# A nanobody against ammonia monooxygenase, swap by swap

The starting design is a nanobody that lies against strands of its target, ammonia monooxygenase, with its CDR3 loop at the heart of the interface.

Target sequence: MSGFVRLSPVLERSGDKIFFECPGCQMLHGINVESDAYPRWTWNGSVDRPTFQPSVLVRYPWRLLASGEREQVTCHSFVTDGRIQFLDDCTHALAGQTVDLPELES

Starting design: EVQLVESGGGVVQPGRSLRLSCAASGFAFSSGALHWVRQAPGKGLEWIGNIKSSGTITYNPSLKSLVTISRDDSTNTLYLQMNSLRAEDTAIYYCARRVYANFDGGYWGKGTLVTVSS

Modelled complex:
Amino acid sequence: MSGFVRLSPVLERSGDKIFFECPGCQMLHGINVESDAYPRWTWNGSVDRPTFQPSVLVRYPWRLLASGEREQVTCHSFVTDGRIQFLDDCTHALAGQTVDLPELES
Amino acid sequence: EVQLVESGGGVVQPGRSLRLSCAASGFAFSSGALHWVRQAPGKGLEWIGNIKSSGTITYNPSLKSLVTISRDDSTNTLYLQMNSLRAEDTAIYYCARRVYANFDGGYWGKGTLVTVSS
């Protein structure tokens, strides 16, 4: 990915999107902050202690539970002042917790 | 150029074990997170787990009891050990780097097919 520009230990940019590592999903989340395309987030402009509004909701393909029922895989969070607060509807281990954004891997 | 090549797939009987390998090149092997992801026939992609540059390993909670991730820095190889395989574990297994939410981007291997059949 030659198009990424590191903005800080916790953020990088590619095109119109700002990316951070989600410690709950273990994946990069992309935030559209500058485009007129929907959806769009408000960013406080801080590269070290970002705030994005509104919440970040990511839905993944469902998974099959041992019961045979399907579960929507969900990551739902607020990013405020460099911390990520996971809501209780997350299906990962950090549901309901608030942690610092991790440093990005190379 | 980043390359990821999975191997070790095949047909196995239920209850057996299988170890998959991912040979990596074109980047500093342990400098970033490496992931395993699978896709069952007719289903979406399912994240299995990762190993970070620190060596910290995180698993999908629904699969944690069935899989073990490891790596060998001397051979630039990522491993997925799968035990007590079931028919629902039939899937194409991918290794990947820089995985984005909704699996939209990143560096991916071509995958290796595991078929669990009696």
């Amino acid at each position: 990915m030659s198009g990424f520009v590191r903005l800080s230990p916790v953020l990088e940019r590619s095109g119109d999107k700002i990316f951070f590592e989600c410690p709950g999903c273990q994946m990069l989340h992309g935030i559209n902050v500058e485009s007129d395309a929907y959806p769009r987030w408000t960013w406080n402009g801080s590269v070290d202690r970002p705030t994005f509004q509104p919440s970040v909701l990511v839905r993944y393909p469902w998974r099959l539970l041992a019961s045979g029922e399907r579960e929507q895989v969900t990551c739902h969070s607020f990013v405020t002042d460099g911390r990520i607060q996971f809501l209780d509807d997350c299906t990962h281990a950090l549901a309901g917790q608030t942690v610092d954004l991790p440093e990005l891997e190379s | 150029e980043v390359q990821l090549v999975e191997s070790g797939g095949g047909v196995v009987q239920p209850g057996r074990s299988l170890r998959l390998s991912c040979a990596a090149s074109g980047f500093a092997f342990s400098s970033g997170a490496l992931h395993w992801v699978r896709q069952a026939p007719g289903k979406g992609l399912e994240w299995i787990g990762n190993i970070k540059s620190s060596g910290t390993i995180t698993y999908n909670p629904s699969l944690k009891s069935l899989v073990t991730i490891s790596r060998d820095d001397s051979t630039n190889t990522l491993y997925l050990q799968m035990n007590s395989l079931r028919a629902e574990d039939t899937a194409i297994y991918y290794c990947a780097r820089r995985v984005y939410a909704n699996f939209d981007g990143g560096y991916w291997g071509k995958g290796t097919l595991v078929t669990v059949s009696s």

The binder's CDR3 pairs with the backbone of target Leu28 and covers nearby hydrophobic side chains, while CDR2 makes polar contacts with target Glu21, Gln26 and Glu105. Numbering runs sequentially along each chain, without an antibody scheme, and every swap is in the binder. All structures and outcomes here are computed; none comes from a laboratory measurement.

Each candidate is built from, and compared with, the current lead, initially the starting design.

## CDR2 and CDR3

What happens when Lys52Gln in CDR2 is paired with Val99Leu in CDR3?

Prediction: The candidate ranks far worse, and no reliable pose emerges. In the current lead, binder Lys52 forms a salt bridge with target Glu21 and a hydrogen bond with target Gln26, while binder Val99 rests on target Met27. Glutamine lacks the charge for that bridge, but this pair alone cannot tell us which swap matters.

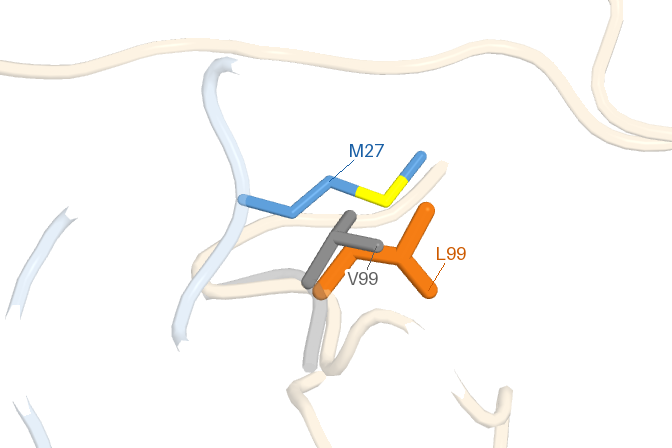
Val99Leu beside target Met27, with the old side chain gray, the new one orange and the target blue. Only one of the repeated predictions is pictured each time, with dashes for its possible hydrogen bonds; a bond that most other predictions lack is treated as absent in the text.

Does removing a CDR3 hydroxyl through Tyr100Phe matter?

Prediction: Predicted binding is essentially unchanged. Either ring lies against target Phe4, Phe19 and Leu28, so the hydroxyl seems to add little on this oily patch. Tyrosine stays.

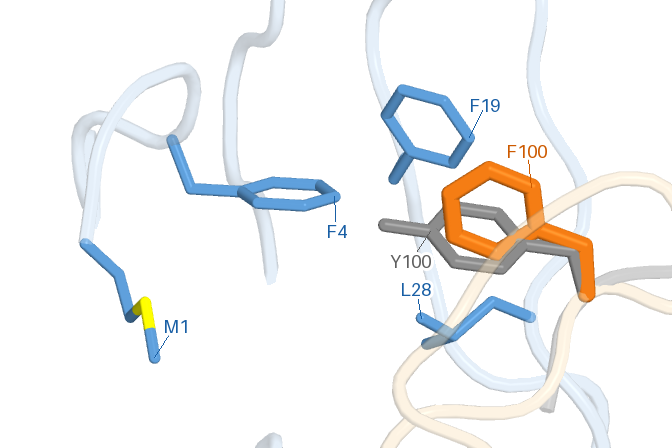
Tyr100Phe among target Met1, Phe4, Phe19 and Leu28.

What about Arg97His, at the beginning of CDR3?

Prediction: It is predicted to bind far worse. Arginine donates a hydrogen bond to the backbone of target Ser106. Histidine is shorter and mostly neutral, so reach or charge may be missing, though its placement is too uncertain to check.

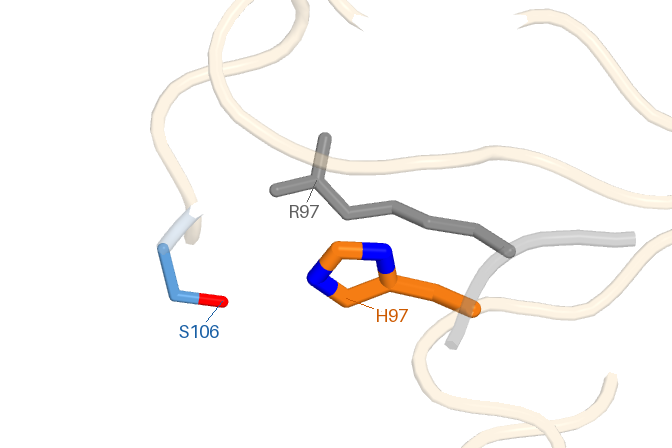
Arg97His near target Ser106.

How does Gly106His fare, near the other end of CDR3?

Prediction: It comes out far behind, with no dependable pose. The glycine has no lasting contact with the target, so lost contacts do not explain this. Perhaps the loop needs its small size or backbone freedom.

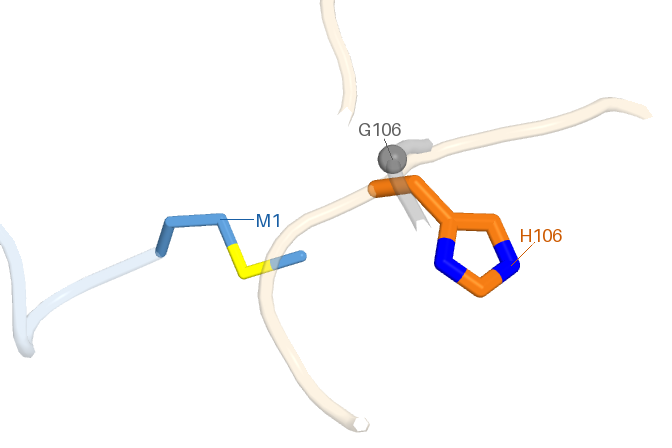
Gly106His, overlaid on the current lead's pose, near target Met1.

And if Asn102Gly removes a side chain from the middle of CDR3?

Prediction: The candidate ranks about the same. Asparagine only brushes target Val58, Arg59 and Tyr60, and glycine still grazes that tyrosine. The side chain appears to carry little load, and the current lead stands.

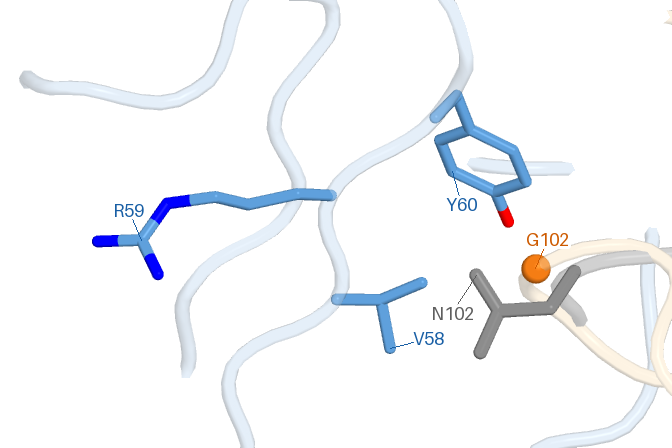
Asn102Gly beside target Val58, Arg59 and Tyr60.

What does Val99Leu do on its own?

Prediction: It finishes roughly level and is not kept. Like valine, leucine sits against target Met27 and shares a backbone hydrogen bond with target Leu28. That points to Lys52Gln as the likely trouble in the first candidate.

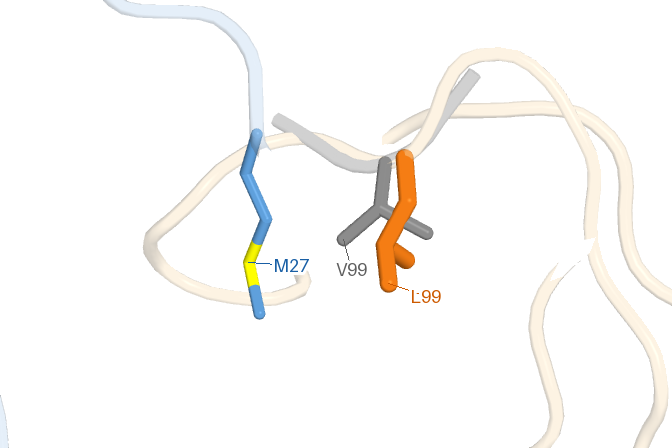
Val99Leu next to target Met27.

## CDR1 and the flanks of CDR3

How does CDR1 take Ser31Gln together with His35Leu?

Prediction: Predicted binding is sharply reduced, and the complex becomes uncertain. Binder Ser31 only skims target Glu105 and Ser106, as binder His35 does target Gln26. Such faint contacts do not account for the drop, and neither swap can be singled out.

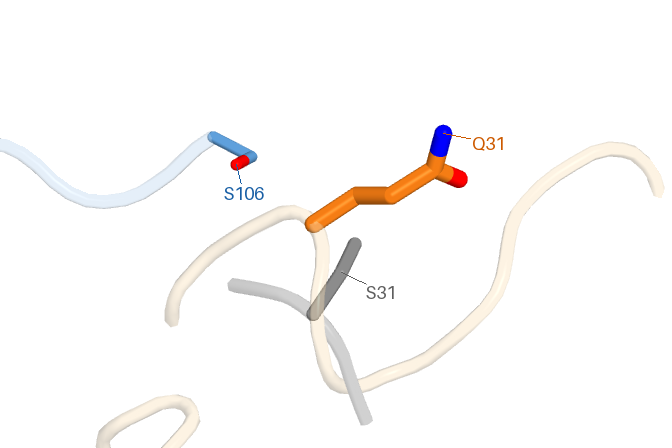
Ser31Gln, overlaid on the current lead's pose, near target Ser106.

What follows from Gly105Val in CDR3?

Prediction: It underperforms badly in silico, leaving no trustworthy pose. This glycine also lacks a steady target contact. Valine branches close to the backbone and may restrict a shape the loop needs.

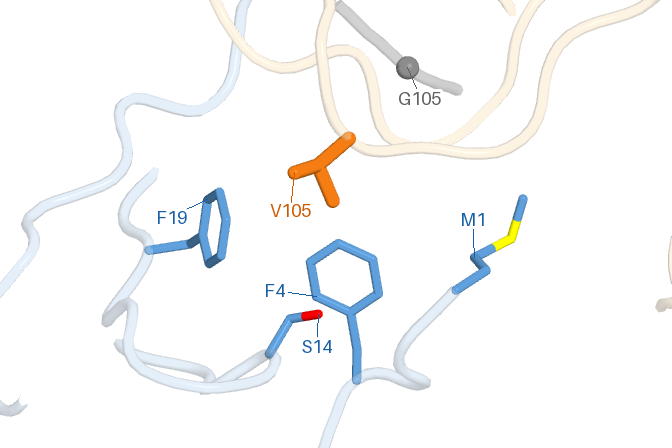
Gly105Val with target Met1, Phe4, Ser14 and Phe19.

Where do Gly32Ser in CDR1 and Arg98Tyr in CDR3 take the design?

Prediction: It falls far behind and cannot be placed with confidence. Binder Gly32 hardly meets the target, whereas binder Arg98 forms a salt bridge with target Glu12 and leans on target Leu28. Losing that charge is a plausible cause, although the swaps are not tested apart here.

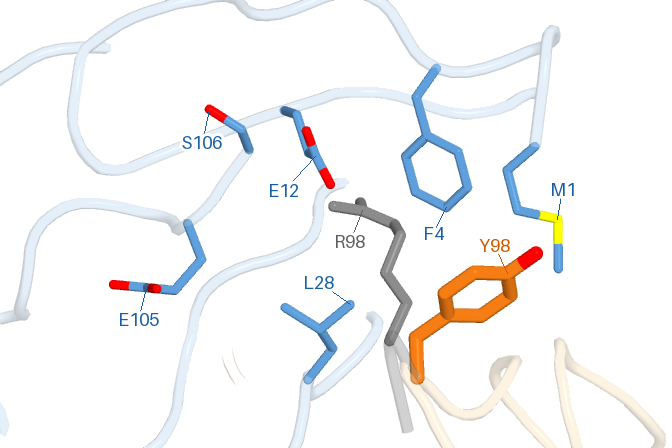
Arg98Tyr, overlaid on the current lead's pose, with target residues including Phe4, Glu12 and Leu28.

Back at the start of CDR3, how does Arg97Thr compare?

Prediction: It ranks far worse, again without a settled pose. Threonine can donate a hydrogen bond but is probably too short to reach target Ser106. Both replacements suggest a need for arginine's length or charge.

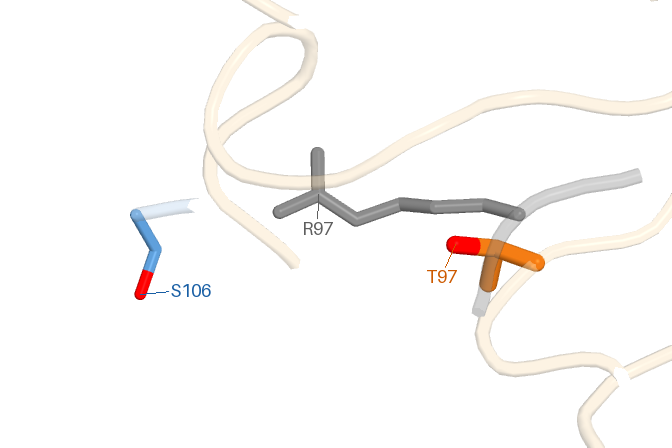
Arg97Thr near target Ser106.

## The hydrophobic patch and its polar border

What comes of combining Val99Leu and Tyr100Met in CDR3?

Prediction: This candidate is predicted to bind better and becomes the current lead, carrying both swaps. Leucine preserves the contacts with target Met27 and Leu28. Methionine lies on target Phe4 and Phe19 but gives up the ring's packing against target Leu28. Since Val99Leu alone is neutral, methionine probably supplies the gain, at least alongside leucine. Its flexible chain may fit the phenylalanines more comfortably.

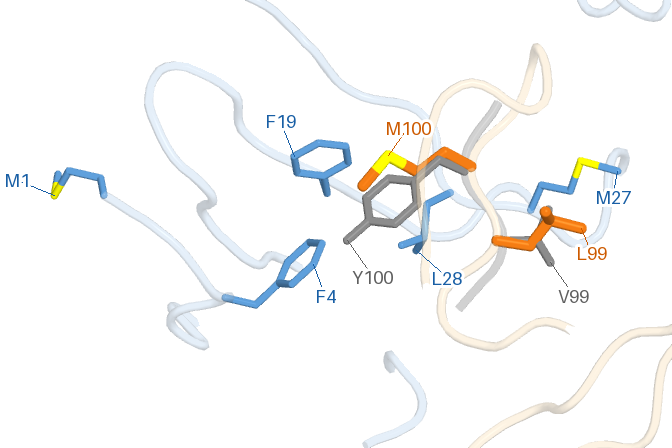
Tyr100Met and Val99Leu with target Met1, Phe4, Phe19, Met27 and Leu28.

What if Leu99Arg adds a charge to this stretch?

Prediction: Predicted binding is greatly reduced, with no convincing pose. Valine and leucine both offer target Met27 a nonpolar surface. Arginine would probably bury a charge there, and might disturb the backbone pairing with target Leu28.

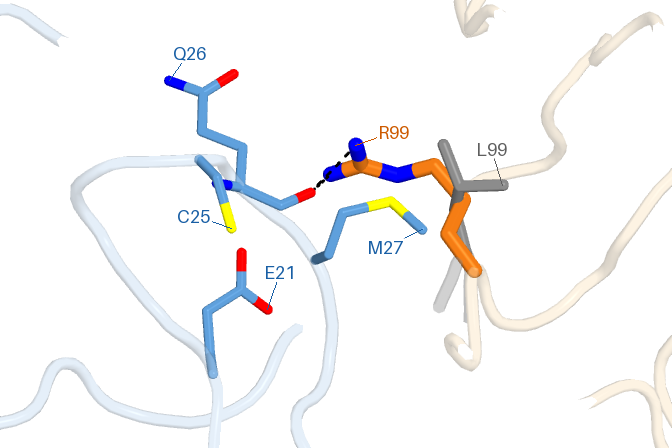
Leu99Arg with target Glu21, Cys25, Gln26 and Met27.

How do His35Leu in CDR1 and Lys52Gln in CDR2 behave together?

Prediction: They rank far worse, and the binder's position is unresolved. In the current lead, the lysine hydrogen-bonds to target Gln26 and the histidine lightly touches it. Both swaps appear in earlier losing pairs, which suggests this polar border is sensitive without isolating either.

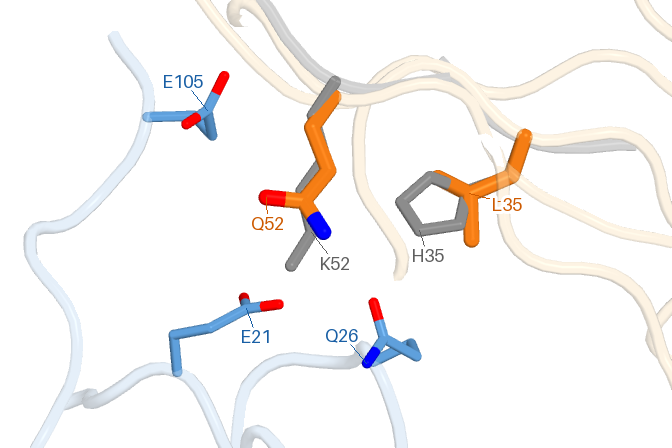
Lys52Gln and His35Leu, overlaid on the current lead's pose, with target Glu21, Gln26 and Glu105.

## The target's tail and strand face

What does Gly32Leu do in CDR1?

Prediction: It outperforms the current lead in silico and takes its place. Glycine only grazes target Glu105 and Ser106; leucine packs against both, which may help settle the target's tail. Binder Ala33 gains a backbone hydrogen bond with target Glu105, and binder Arg98 gains packing with target Leu28 and Ser106.

Meanwhile, binder Ser31 and Arg97 lose hydrogen bonds to target Ser106, and binder Lys52 loses its bond to target Gln26. The value of binder Arg97 may therefore go beyond that hydrogen bond.

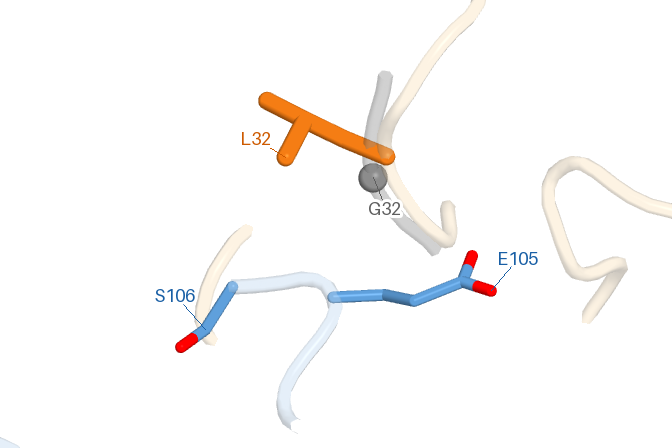
Gly32Leu beside target Glu105 and Ser106.

And a longer side chain in CDR3, with Ala101Met?

Prediction: It comes out far behind. Alanine touches target Val58 and pairs with the backbone of target Leu28. Methionine reaches target Cys25, Met27, Val58 and Val73, but the backbone bond disappears, as does binder Lys52's packing against target Glu105. The extra bulk may lever the loop off the strand.

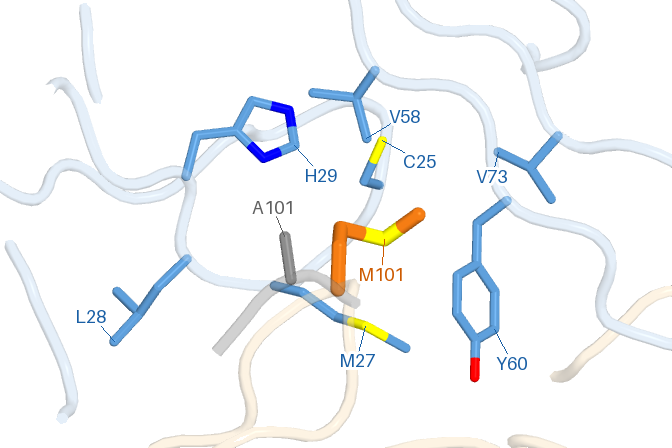
Ala101Met among target residues including Cys25, Met27, Leu28, Val58 and Val73.

Does Ser31Met in CDR1 make a difference?

Prediction: Predicted binding is about unchanged, so serine stays. Either residue makes only glancing contact with target Glu105, apparently leaving methionine little to grip.

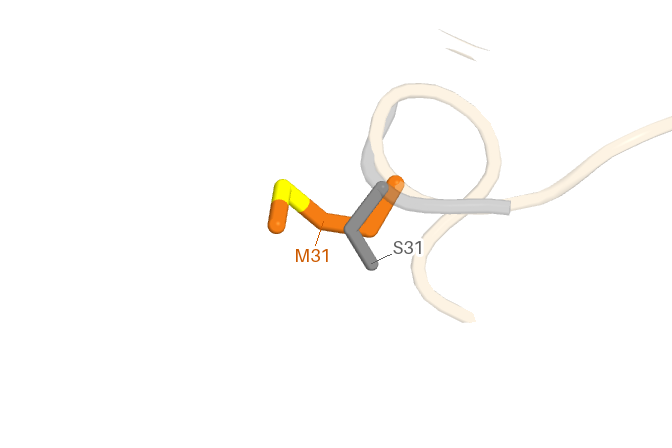
Ser31Met, with no target residue close enough to be drawn.

What happens when Leu32Ser puts a small polar residue into CDR1?

Prediction: It ranks better and becomes the current lead. Leucine's packing on the tail gives way to a hydrogen bond with the backbone of target Ser106. Binder Ser31 gains backbone and side-chain bonds to that same residue, while binder Ala33 trades its backbone pairing with target Glu105 for packing. Binder Lys52 and Arg98 lose their packing on the tail.

Hydrogen bonds seem to suit this polar end of the target. The result also casts suspicion on Arg98Tyr in the earlier pair with Gly32Ser, though the background differs.

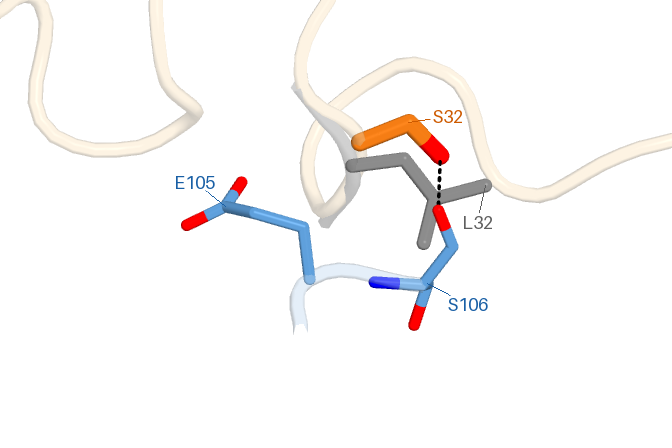
Leu32Ser beside target Glu105 and Ser106.

How does Ala33Gly in CDR1 fare alongside Met100Phe in CDR3?

Prediction: The pair is predicted to bind worse and is dropped. Glycine keeps a backbone hydrogen bond to target Glu105 but loses alanine's packing there. Phenylalanine meets target Phe19 and Leu28, where methionine meets target Phe4 and Phe19. Binder Ala101 gains contact with target Met27, and binder Arg98 loses contact with target Leu28. Either swap could be responsible.

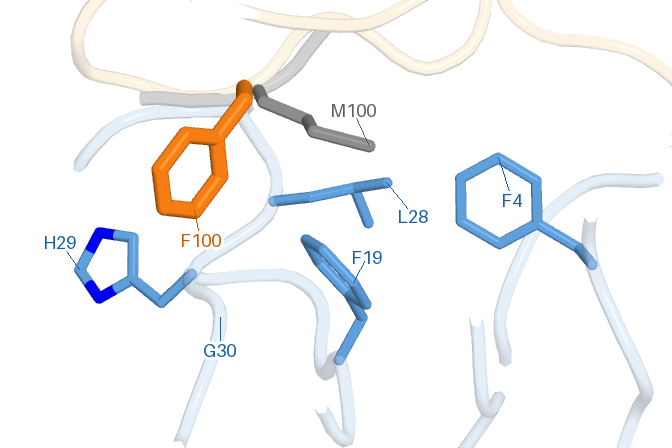
Met100Phe with target Phe4, Phe19, Leu28, His29 and Gly30.

## The whole interface

The best design in the series carries Gly32Ser, Val99Leu and Tyr100Met. It ranks far better than the start, and its interface is confidently predicted.

Final design: EVQLVESGGGVVQPGRSLRLSCAASGFAFSSSALHWVRQAPGKGLEWIGNIKSSGTITYNPSLKSLVTISRDDSTNTLYLQMNSLRAEDTAIYYCARRLMANFDGGYWGKGTLVTVSS

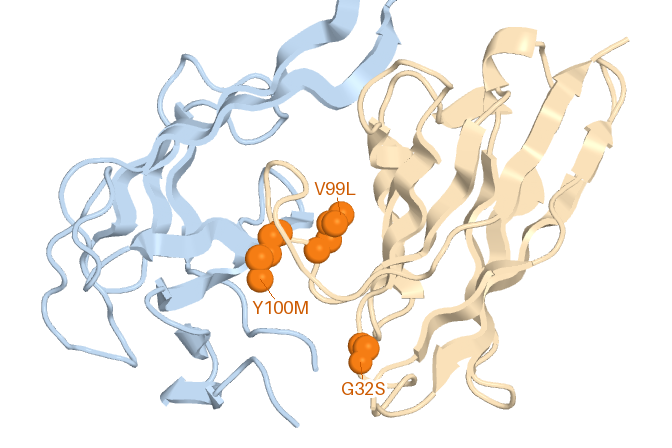
The final complex, with the target pale blue, the binder pale orange and the side chains that differ from the start as orange spheres.

What does this target want from a binder? The predictions favor a CDR3 whose positions 99 and 101 pair with the backbone of target Leu28. That means valine or leucine at 99, against target Met27, and a small alanine at 101. Between them, flexible methionine appears preferable to a ring against target Phe4 and Phe19.

Around this core, they favor keeping binder Lys52 and Arg98 opposite target Glu21 and Glu12, although that evidence comes from paired swaps, and retaining binder Arg97. At the target's tail, hydrogen-bonding serine at binder position 32 ranks above leucine, which ranks above glycine.

They argue against arginine at binder position 99, bulk at 101, shorter neutral residues at 97, and replacing the binder's glycines at 105 and 106.